# Nanobody mutations against a DUF3047 domain-containing protein from Verrucomicrobiota

Target sequence: MILRPKALPALFLSLAWTANGLAAAEGFRMDFLWKTDRKEERLSLLRRGPYIRIDQPAALFSLIYNTELQSFLGLEHLDAHFWSFDWPTIHANAEKNRENGWRLRSDPFPEDPTLIPFTPSTSSPPPRAPVFHDLARFTWVRDPGPEGRWTGRAKEAEEAVVITFPMNGDCRALWLSTVQELKVLSQIFHFLLGREAWPESALAVWLSFPEDSGMPRDISWRKTGGEAGSLRLIAEQWTDPPSSLFTAPKDYQREDLEEIEGFLPQ

Starting nanobody, numbered sequentially along the chain: DVQLQASGGGSVQAGGSLRLSCVASQNIRTFIFMGWYRQVPGSQRERVALINDYLTYYAGSVEGRFTISRDNAKNSIYLQMNNLKPEDSAVYYCRADYYGDYWGQGTQVTVSS

Structure prediction before any mutation:
């Protein structure tokens, strides 16, 4: 017996069918192949309403990000543990972190003074995380060859090449908002946890690419003296992922990230 | 929704072997992982083995005795259980993570001394 997908109201189904579900849907799933000199692995990016989920199967790890609250769940699948933190808590501890020589990742001491790690704030609602990294660095030229091929250049010796795909206007807005949230997430994740939330060069491509020129789907980059890499979209679905993907599984045990290390001084 | 069908349980004497199978209703290469868990009545479910494209994992109590494997063409994973001990007696569950947390029906393994 073939079961139909969960039934929707006739009006809702009509909107989903005619608009490819995008007028009513606020979600997607994308699967990527990420390659560097050292690895080749899949990454998944999921969006549902205010939630973003990133899956990294090679690390048995998933990250759930609530963009409205700037709160995170990290799912450690190997040990069936999860941890959580949020920006308001991090912000409330910002002065301690600066006084105690902040160490969550090899934070490059900023070459730009405006990249000071934290400035405490007492505003309500909690302020968004400050921008610590200029990721929108590429300048783009459309290549004269195959349709949808572009070359991006940053300061001398950095180059990216992309193949783009046109986006439906409804999908584009959701995609662009997701890229902006990945910027925030990446800065917080890098700054506090010392882990890559998303490949930095691919995010730099997305943040700098002209909004009306499609989505960079196949991305390659190189730096003189640096690591070359690529990120290629291998599957996409423009439907809401199940809401259960954005909570910790019931059999996972909570682990307080602040008590584990590196977030607060001993 | 992913459906998982586990089979291969049964009764065996200590020192014997069994092979469990789990068939998924769709392409298992898109999953974050699949694995085997087991549960004794009155206890919490414990992780036995995990597998994906990149790694395998075994609980310390079964390492060296159990082997997890995949057949992508058949959308199946397997658990070869050798040198079985009475403490391996449990209901064994297949699990997958793909757009949600999916569990198969359990299959009983009983090991007599």
């Amino acid at each position: 017996m073939i079961l139909r997908p969960k039934a929707l109201p006739a009006l809702f189904l009509s909107l989903a069918w005619t608009a490819n579900g995008l007028a009513a849907a606020e979600g997607f799933r994308m699967d990527f192949l990420w390659k560097t000199d050292r690895k080749e692995e899949r990454l998944s990016l999921l969006r549902r309403g205010p939630y973003i989920r990133i899956d990294q199967p090679a690390a048995l790890f998933s990250l759930i990000y609530n963009t409205e609250l700037q709160s995170f769940l990290g799912l450690e699948h190997l040990d069936a543990h999860f941890w959580s933190f949020d920006w308001p808590t991090i912000h409330a501890n910002a002065e301690k972190n600066r006084e105690n020589g902040w160490r969550l990742r090899s934070d490059p001491f900023p070459e730009d003074p405006t990249l000071i790690p934290f400035t405490p704030s007492t505003s309500s609602p909690p302020p968004r995380a400050p921008v610590f990294h200029d990721l929108a660095r590429f300048t783009w030229v459309r290549d004269p060859g195959p349709e949808g091929r572009w070359t991006g250049r940053a300061k001398e010796a950095e180059e990216a090449v992309v193949i783009t795909f046109p986006m439906n206007g409804d999908c584009r807005a959701l995609w662009l908002s997701t890229v902006q949230e990945l910027k925030v997430l990446s800065q917080i994740f890098h700054f506090l946890l010392g882990r890559e939330a998303w490949p930095e060069s691919a995010l730099a491509v997305w943040l700098s690419f002209p909004e009306d020129s499609g989505m960079p789907r196949d991305i390659s980059w190189r730096k003189t003296g640096g690591e070359a890499g690529s990120l290629r979209l291998i599957a996409e679905q423009w439907t809401d992922p199940p809401s259960s993907l954005f909570t910790a599984p019931k059999d996972y045990q909570r682990e307080d990230l602040e008590e584990i290390e590196g977030f607060l001084p001993q | 929704d992913v459906q998982l069908q586990a089979s291969g349980g049964g009764s065996v004497q200590a020192g014997g072997s069994l092979r469990l199978s789990c068939v998924a209703s769709q392409n298992i290469r898109t999953f974050i992982f699949m694995g085997w868990y087991r549960q004794v009545p009155g206890s919490q479910r414990e992780r036995v083995a995990l597998i994906n494209d990149y790694l395998t994992y075994y609980a310390g109590s079964v390492e060296g005795r159990f082997t997890i494997s995949r057949d992508n063409a058949k959308n199946s994973i397997y658990l070869q259980m050798n040198n079985l001990k009475p403490e391996d007696s449990a209901v064994y569950y297949c699990r997958a993570d793909y757009y949600g947390d999916y569990w198969g029906q359990g299959t009983q393994v009983t090991v007599s001394s």

All structures and changes in binding here are computed rather than measured.

## Trial 1: T56I

Binder T56, in CDR2, has no stable contact with the target. Here's the takeaway for T56I: predicted binding holds steady. I56 also finds no partner, which probably leaves its added hydrophobicity unused. Elsewhere, binder Y99 loses contact with target P241. The starting design remains the reference, the best design so far.

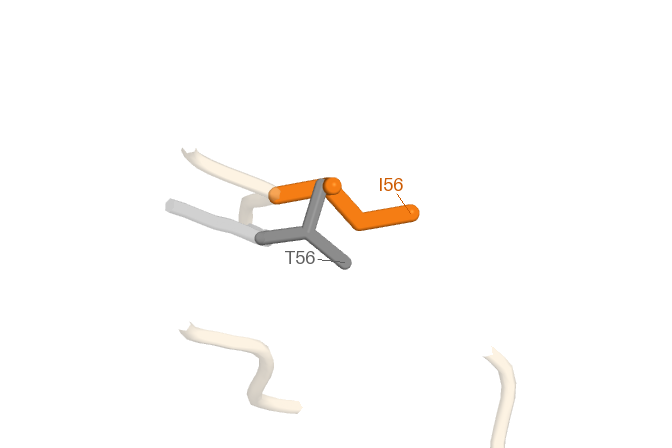
T56I, with no target residue near enough to draw; close-ups show the old side chain gray, the new one orange and target residues blue. Only one of the repeated predictions is pictured each time, with dashes for its possible hydrogen bonds; the text goes by what most predictions agree on, which may be fewer bonds.

## Trial 2: D53R

Binder D53, in CDR2, forms a salt bridge with target R42. In comparison to the reference, the binder carrying D53R shows a predicted loss of affinity. The variant cannot be placed reliably on the target. Reversing the charge likely turns attraction to R42 into repulsion, and D53 stays.

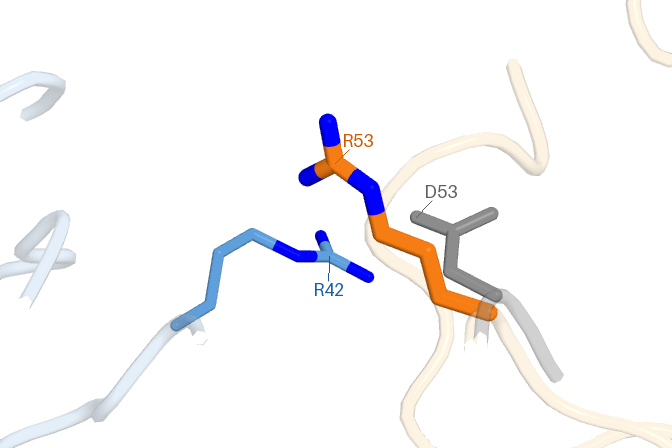
D53R laid onto the earlier design's pose, beside target R42.

## Trial 3: L50R

Binder L50, in CDR2, rests against L78 in a target loop. As a result of L50R, much of the predicted affinity is lost. No dependable binding mode emerges. A long, charged side chain is probably a poor substitute in this leucine-to-leucine contact, so L50 is kept.

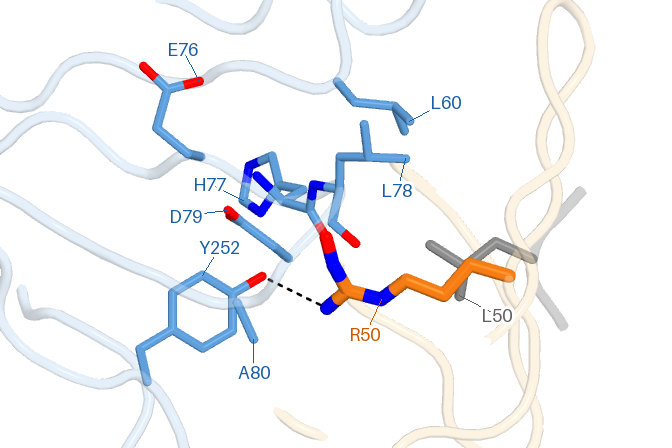
L50R with target L60, E76, H77, L78, D79, A80 and Y252.

## Trial 4: Y57N

Binder Y57, also in CDR2, leans on the same target L78. Relative to the reference, Y57N makes the modelled interaction stronger. N57 still touches L78, while binder Y99 loses target P241. The ring appears dispensable, though the contacts do not explain the gain. Y57N enters the reference.

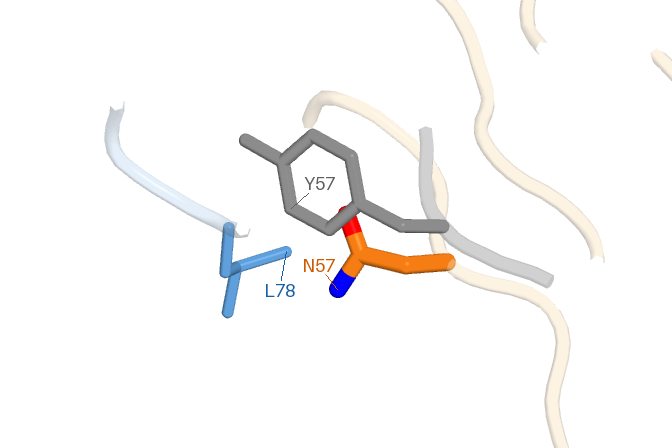
Y57N beside target L78.

## Trial 5: L55I

Binder L55, in CDR2, lies against L60 on a target strand. The L55I form is predicted to grip the target about as tightly. I55 keeps the contact, suggesting that either branched hydrophobic shape serves. The reference retains L55.

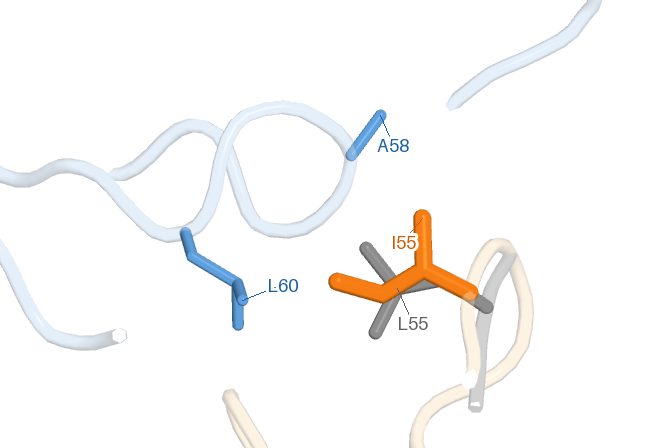
L55I with target A58 and L60.

## Trial 6: N52L

Binder N52, in CDR2, hydrogen-bonds to the backbone of target P57. Here's the takeaway for N52L: predicted binding deteriorates sharply. The position of the binder becomes uncertain. Leucine is close to asparagine in size but lacks the amide, so the missing hydrogen bond is a likely cause. N52 stays.

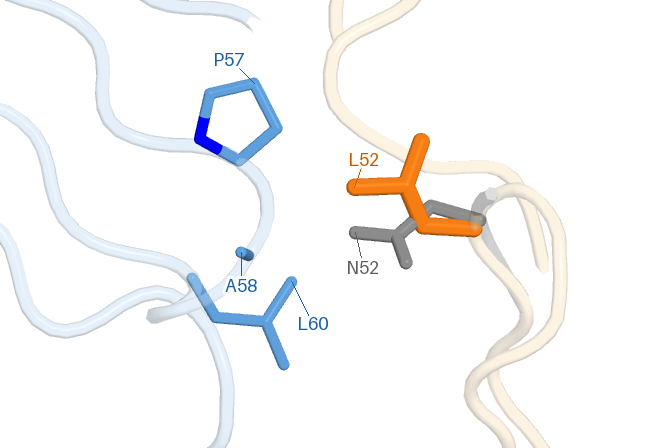
N52L laid onto the earlier design's pose, with target P57, A58 and L60.

## Trial 7: F33I

Binder F33, in CDR1, touches target L60 and H77. In comparison to the reference, the binder carrying F33I shows a loss of computed affinity. I33 keeps L60 but no longer reaches H77. The broad aromatic ring seems better able to span the two, and F33 is kept.

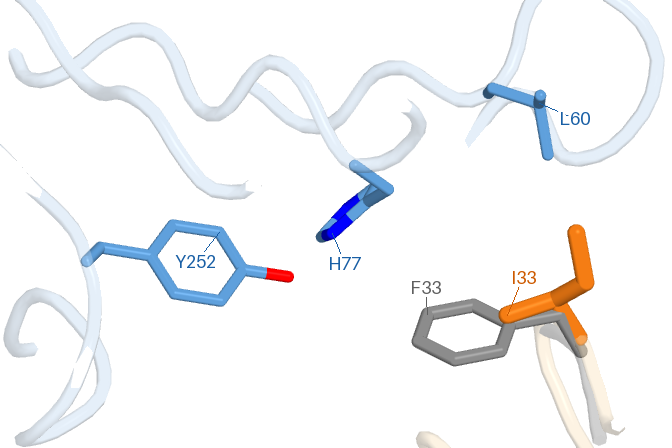
F33I with target L60, H77 and Y252.

## Trial 8: N52Y

This mutation puts a phenol ring in place of the binder amide that bonds to the backbone of target P57. As a result of N52Y, predicted affinity falls steeply. The variant has no trustworthy placement. Together with N52L, this suggests a need for a compact hydrogen-bond donor, since tyrosine's hydroxyl lies much farther out. N52 remains.

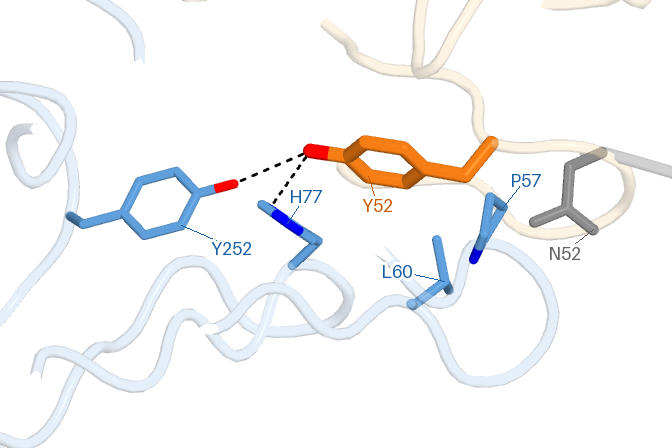
N52Y with target P57, L60, H77 and Y252.

## Trial 9: Y54K

Binder Y54, in CDR2, nestles against target E41, P57 and A58 and hydrogen-bonds to the backbone of target R42. Relative to the reference, Y54K makes the modelled interaction far weaker. No convincing complex forms in the prediction. Lysine could in principle pair with E41, but probably cannot replace the ring's flat surface and the hydroxyl's bond. Y54 stays.

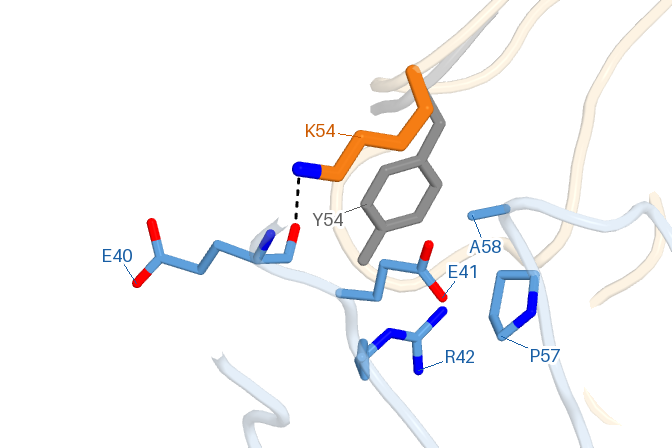
Y54K with target E40, E41, R42, P57 and A58.

## Trial 10: R29W

Binder R29, in CDR1, only grazes target R42 in the reference. The R29W form is expected to grip the target about as tightly. W29 makes a backbone hydrogen bond to R42 and lies against target R42 and I234. The added contacts bring no clear benefit, perhaps because this position is peripheral, and the mutation is not kept.

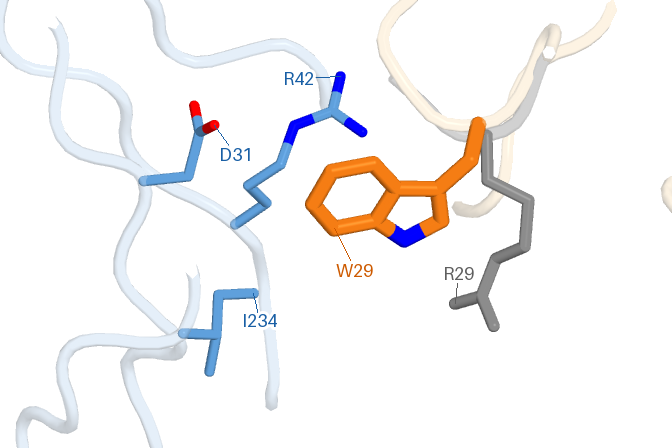
R29W with target D31, R42 and I234.

## Trial 11: I32P

Binder I32, in CDR1, contacts target P57 and H77 in the reference. Here's the takeaway for I32P: predicted binding deteriorates greatly. The binder settles into no reliable position. Proline has a shorter reach, lacks a backbone NH and restricts the chain, so it may both weaken packing and distort the loop. It is dropped.

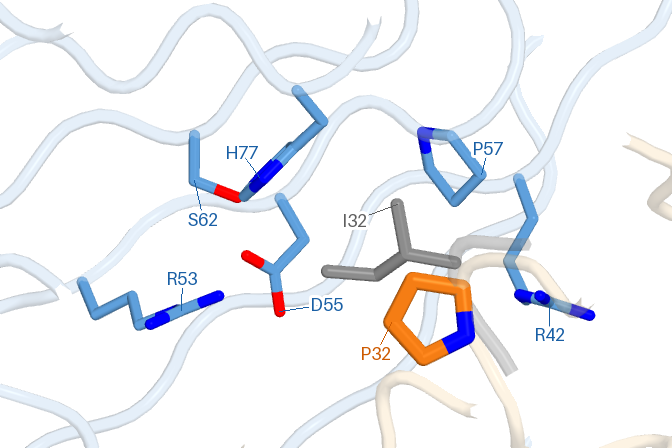
I32P with target R42, R53, D55, P57, S62 and H77.

## Trial 12: T30E

Binder T30, in CDR1, makes only glancing contact with target R29 and R42. In comparison to the reference, the binder carrying T30E shows essentially no change in predicted affinity. E30 merely brushes the same arginines without forming a salt bridge, so a nearby opposite charge seems insufficient. T30 stays.

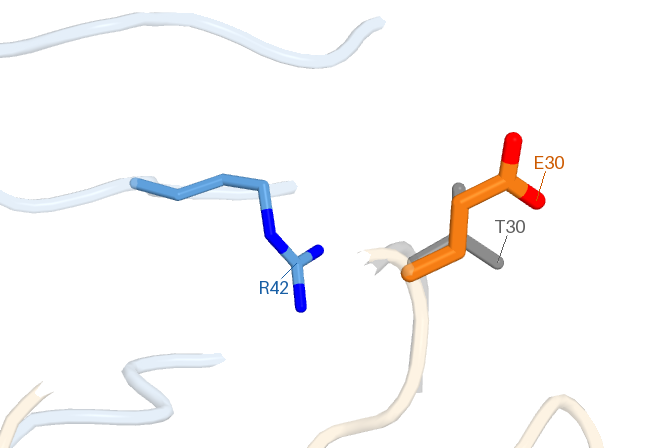
T30E beside target R42.

## Trial 13: I32M

Binder I32, still touching target P57 and H77, now becomes methionine. As a result of I32M, predicted affinity is gained. M32 keeps both contacts and extends to target D55 and L60. A longer, flexible nonpolar chain probably fills this site more fully, without proline's backbone constraint. The reference becomes Y57N/I32M.

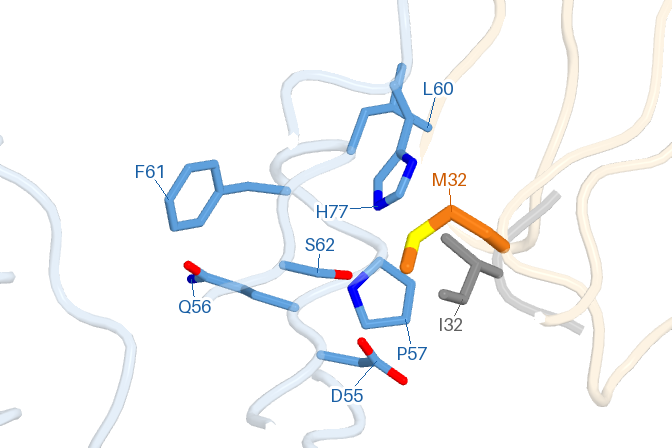
I32M with target D55, Q56, P57, L60, F61, S62 and H77.

## Trial 14: Y98L

Binder Y98, in CDR3, scarcely reaches target R29. Relative to the reference, Y98L makes the modelled interaction stronger. L98 has no lasting target contact, but other residues shift. Binder M32 gains target Q56, binder D53 regains its salt bridge with target R42, and binder D97 forms one with target R53. Meanwhile, binder R29 loses a backbone hydrogen bond to target R42, and binder Y99 leaves target L245. The benefit may be indirect, with the smaller side chain letting the loops settle differently. Y98L is carried forward.

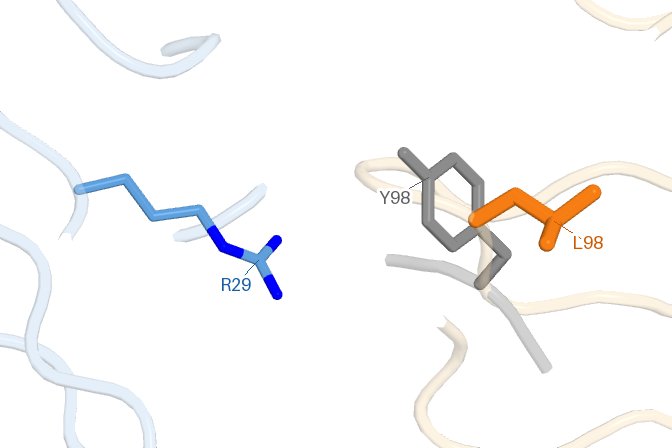
Y98L beside target R29.

## Trial 15: F31I

Binder F31, in CDR1, makes a backbone hydrogen bond to target R42. The F31I form is predicted to grip the target more tightly. I31 keeps the same bond, so the contacts leave the gain unexplained; an effect on loop shape is one possibility. F31I joins the reference.

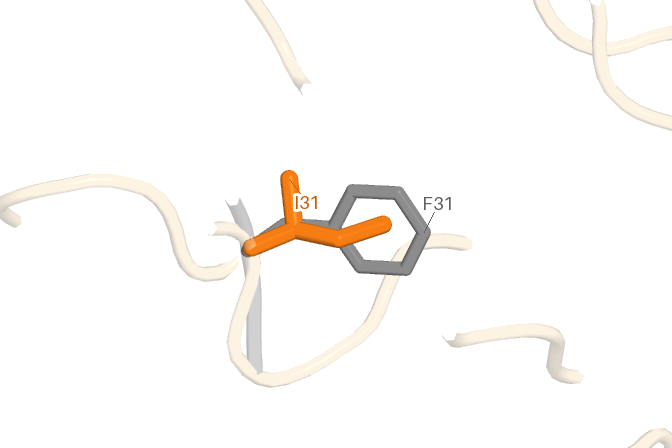
F31I, with no target residue near enough to draw.

## The final design: F31I/I32M/Y57N/Y98L

This design is the best overall, with a confidently modelled interface and far better predicted binding than the start.

Final sequence: DVQLQASGGGSVQAGGSLRLSCVASQNIRTIMFMGWYRQVPGSQRERVALINDYLTNYAGSVEGRFTISRDNAKNSIYLQMNNLKPEDSAVYYCRADLYGDYWGQGTQVTVSS

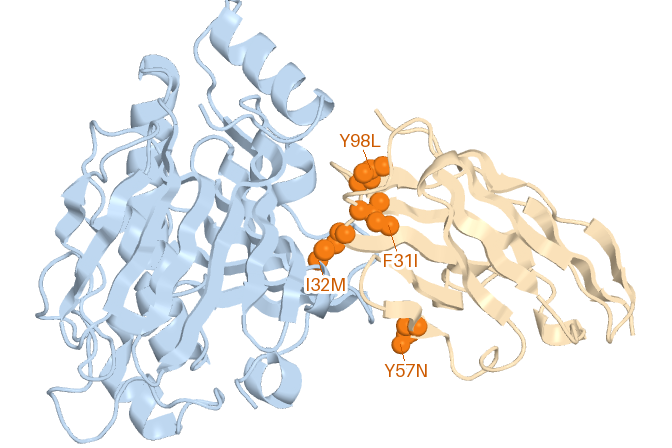
The final complex, with the target pale blue, the binder pale orange and side chains that differ from the start as orange spheres.

## What this target wants from a binder

The predictions favor nonpolar coverage of target P57, L60, H77 and L78. On the binder, that means a long, flexible M32, an aromatic F33, L50, and leucine or isoleucine at 55. They also favor specific polar partners: the N52 amide for the backbone of target P57, an acidic D53 for target R42, and Y54 for both packing and a bond to the R42 backbone.

Binder R47, R95 and D97 form modelled salt bridges with target D79, D251 and R53, respectively, though their importance is untested. At binder 31, 57 and 98, the predictions prefer the smaller isoleucine, asparagine and leucine to the original aromatics. Binder 29, 30 and 56 are indifferent to the mutations tried.

The predictions argue against positive charge at binder 50, 53 or 54, proline at 32, trading the ring at 33 for isoleucine, and replacing the amide at 52 with a hydrophobic or bulky side chain.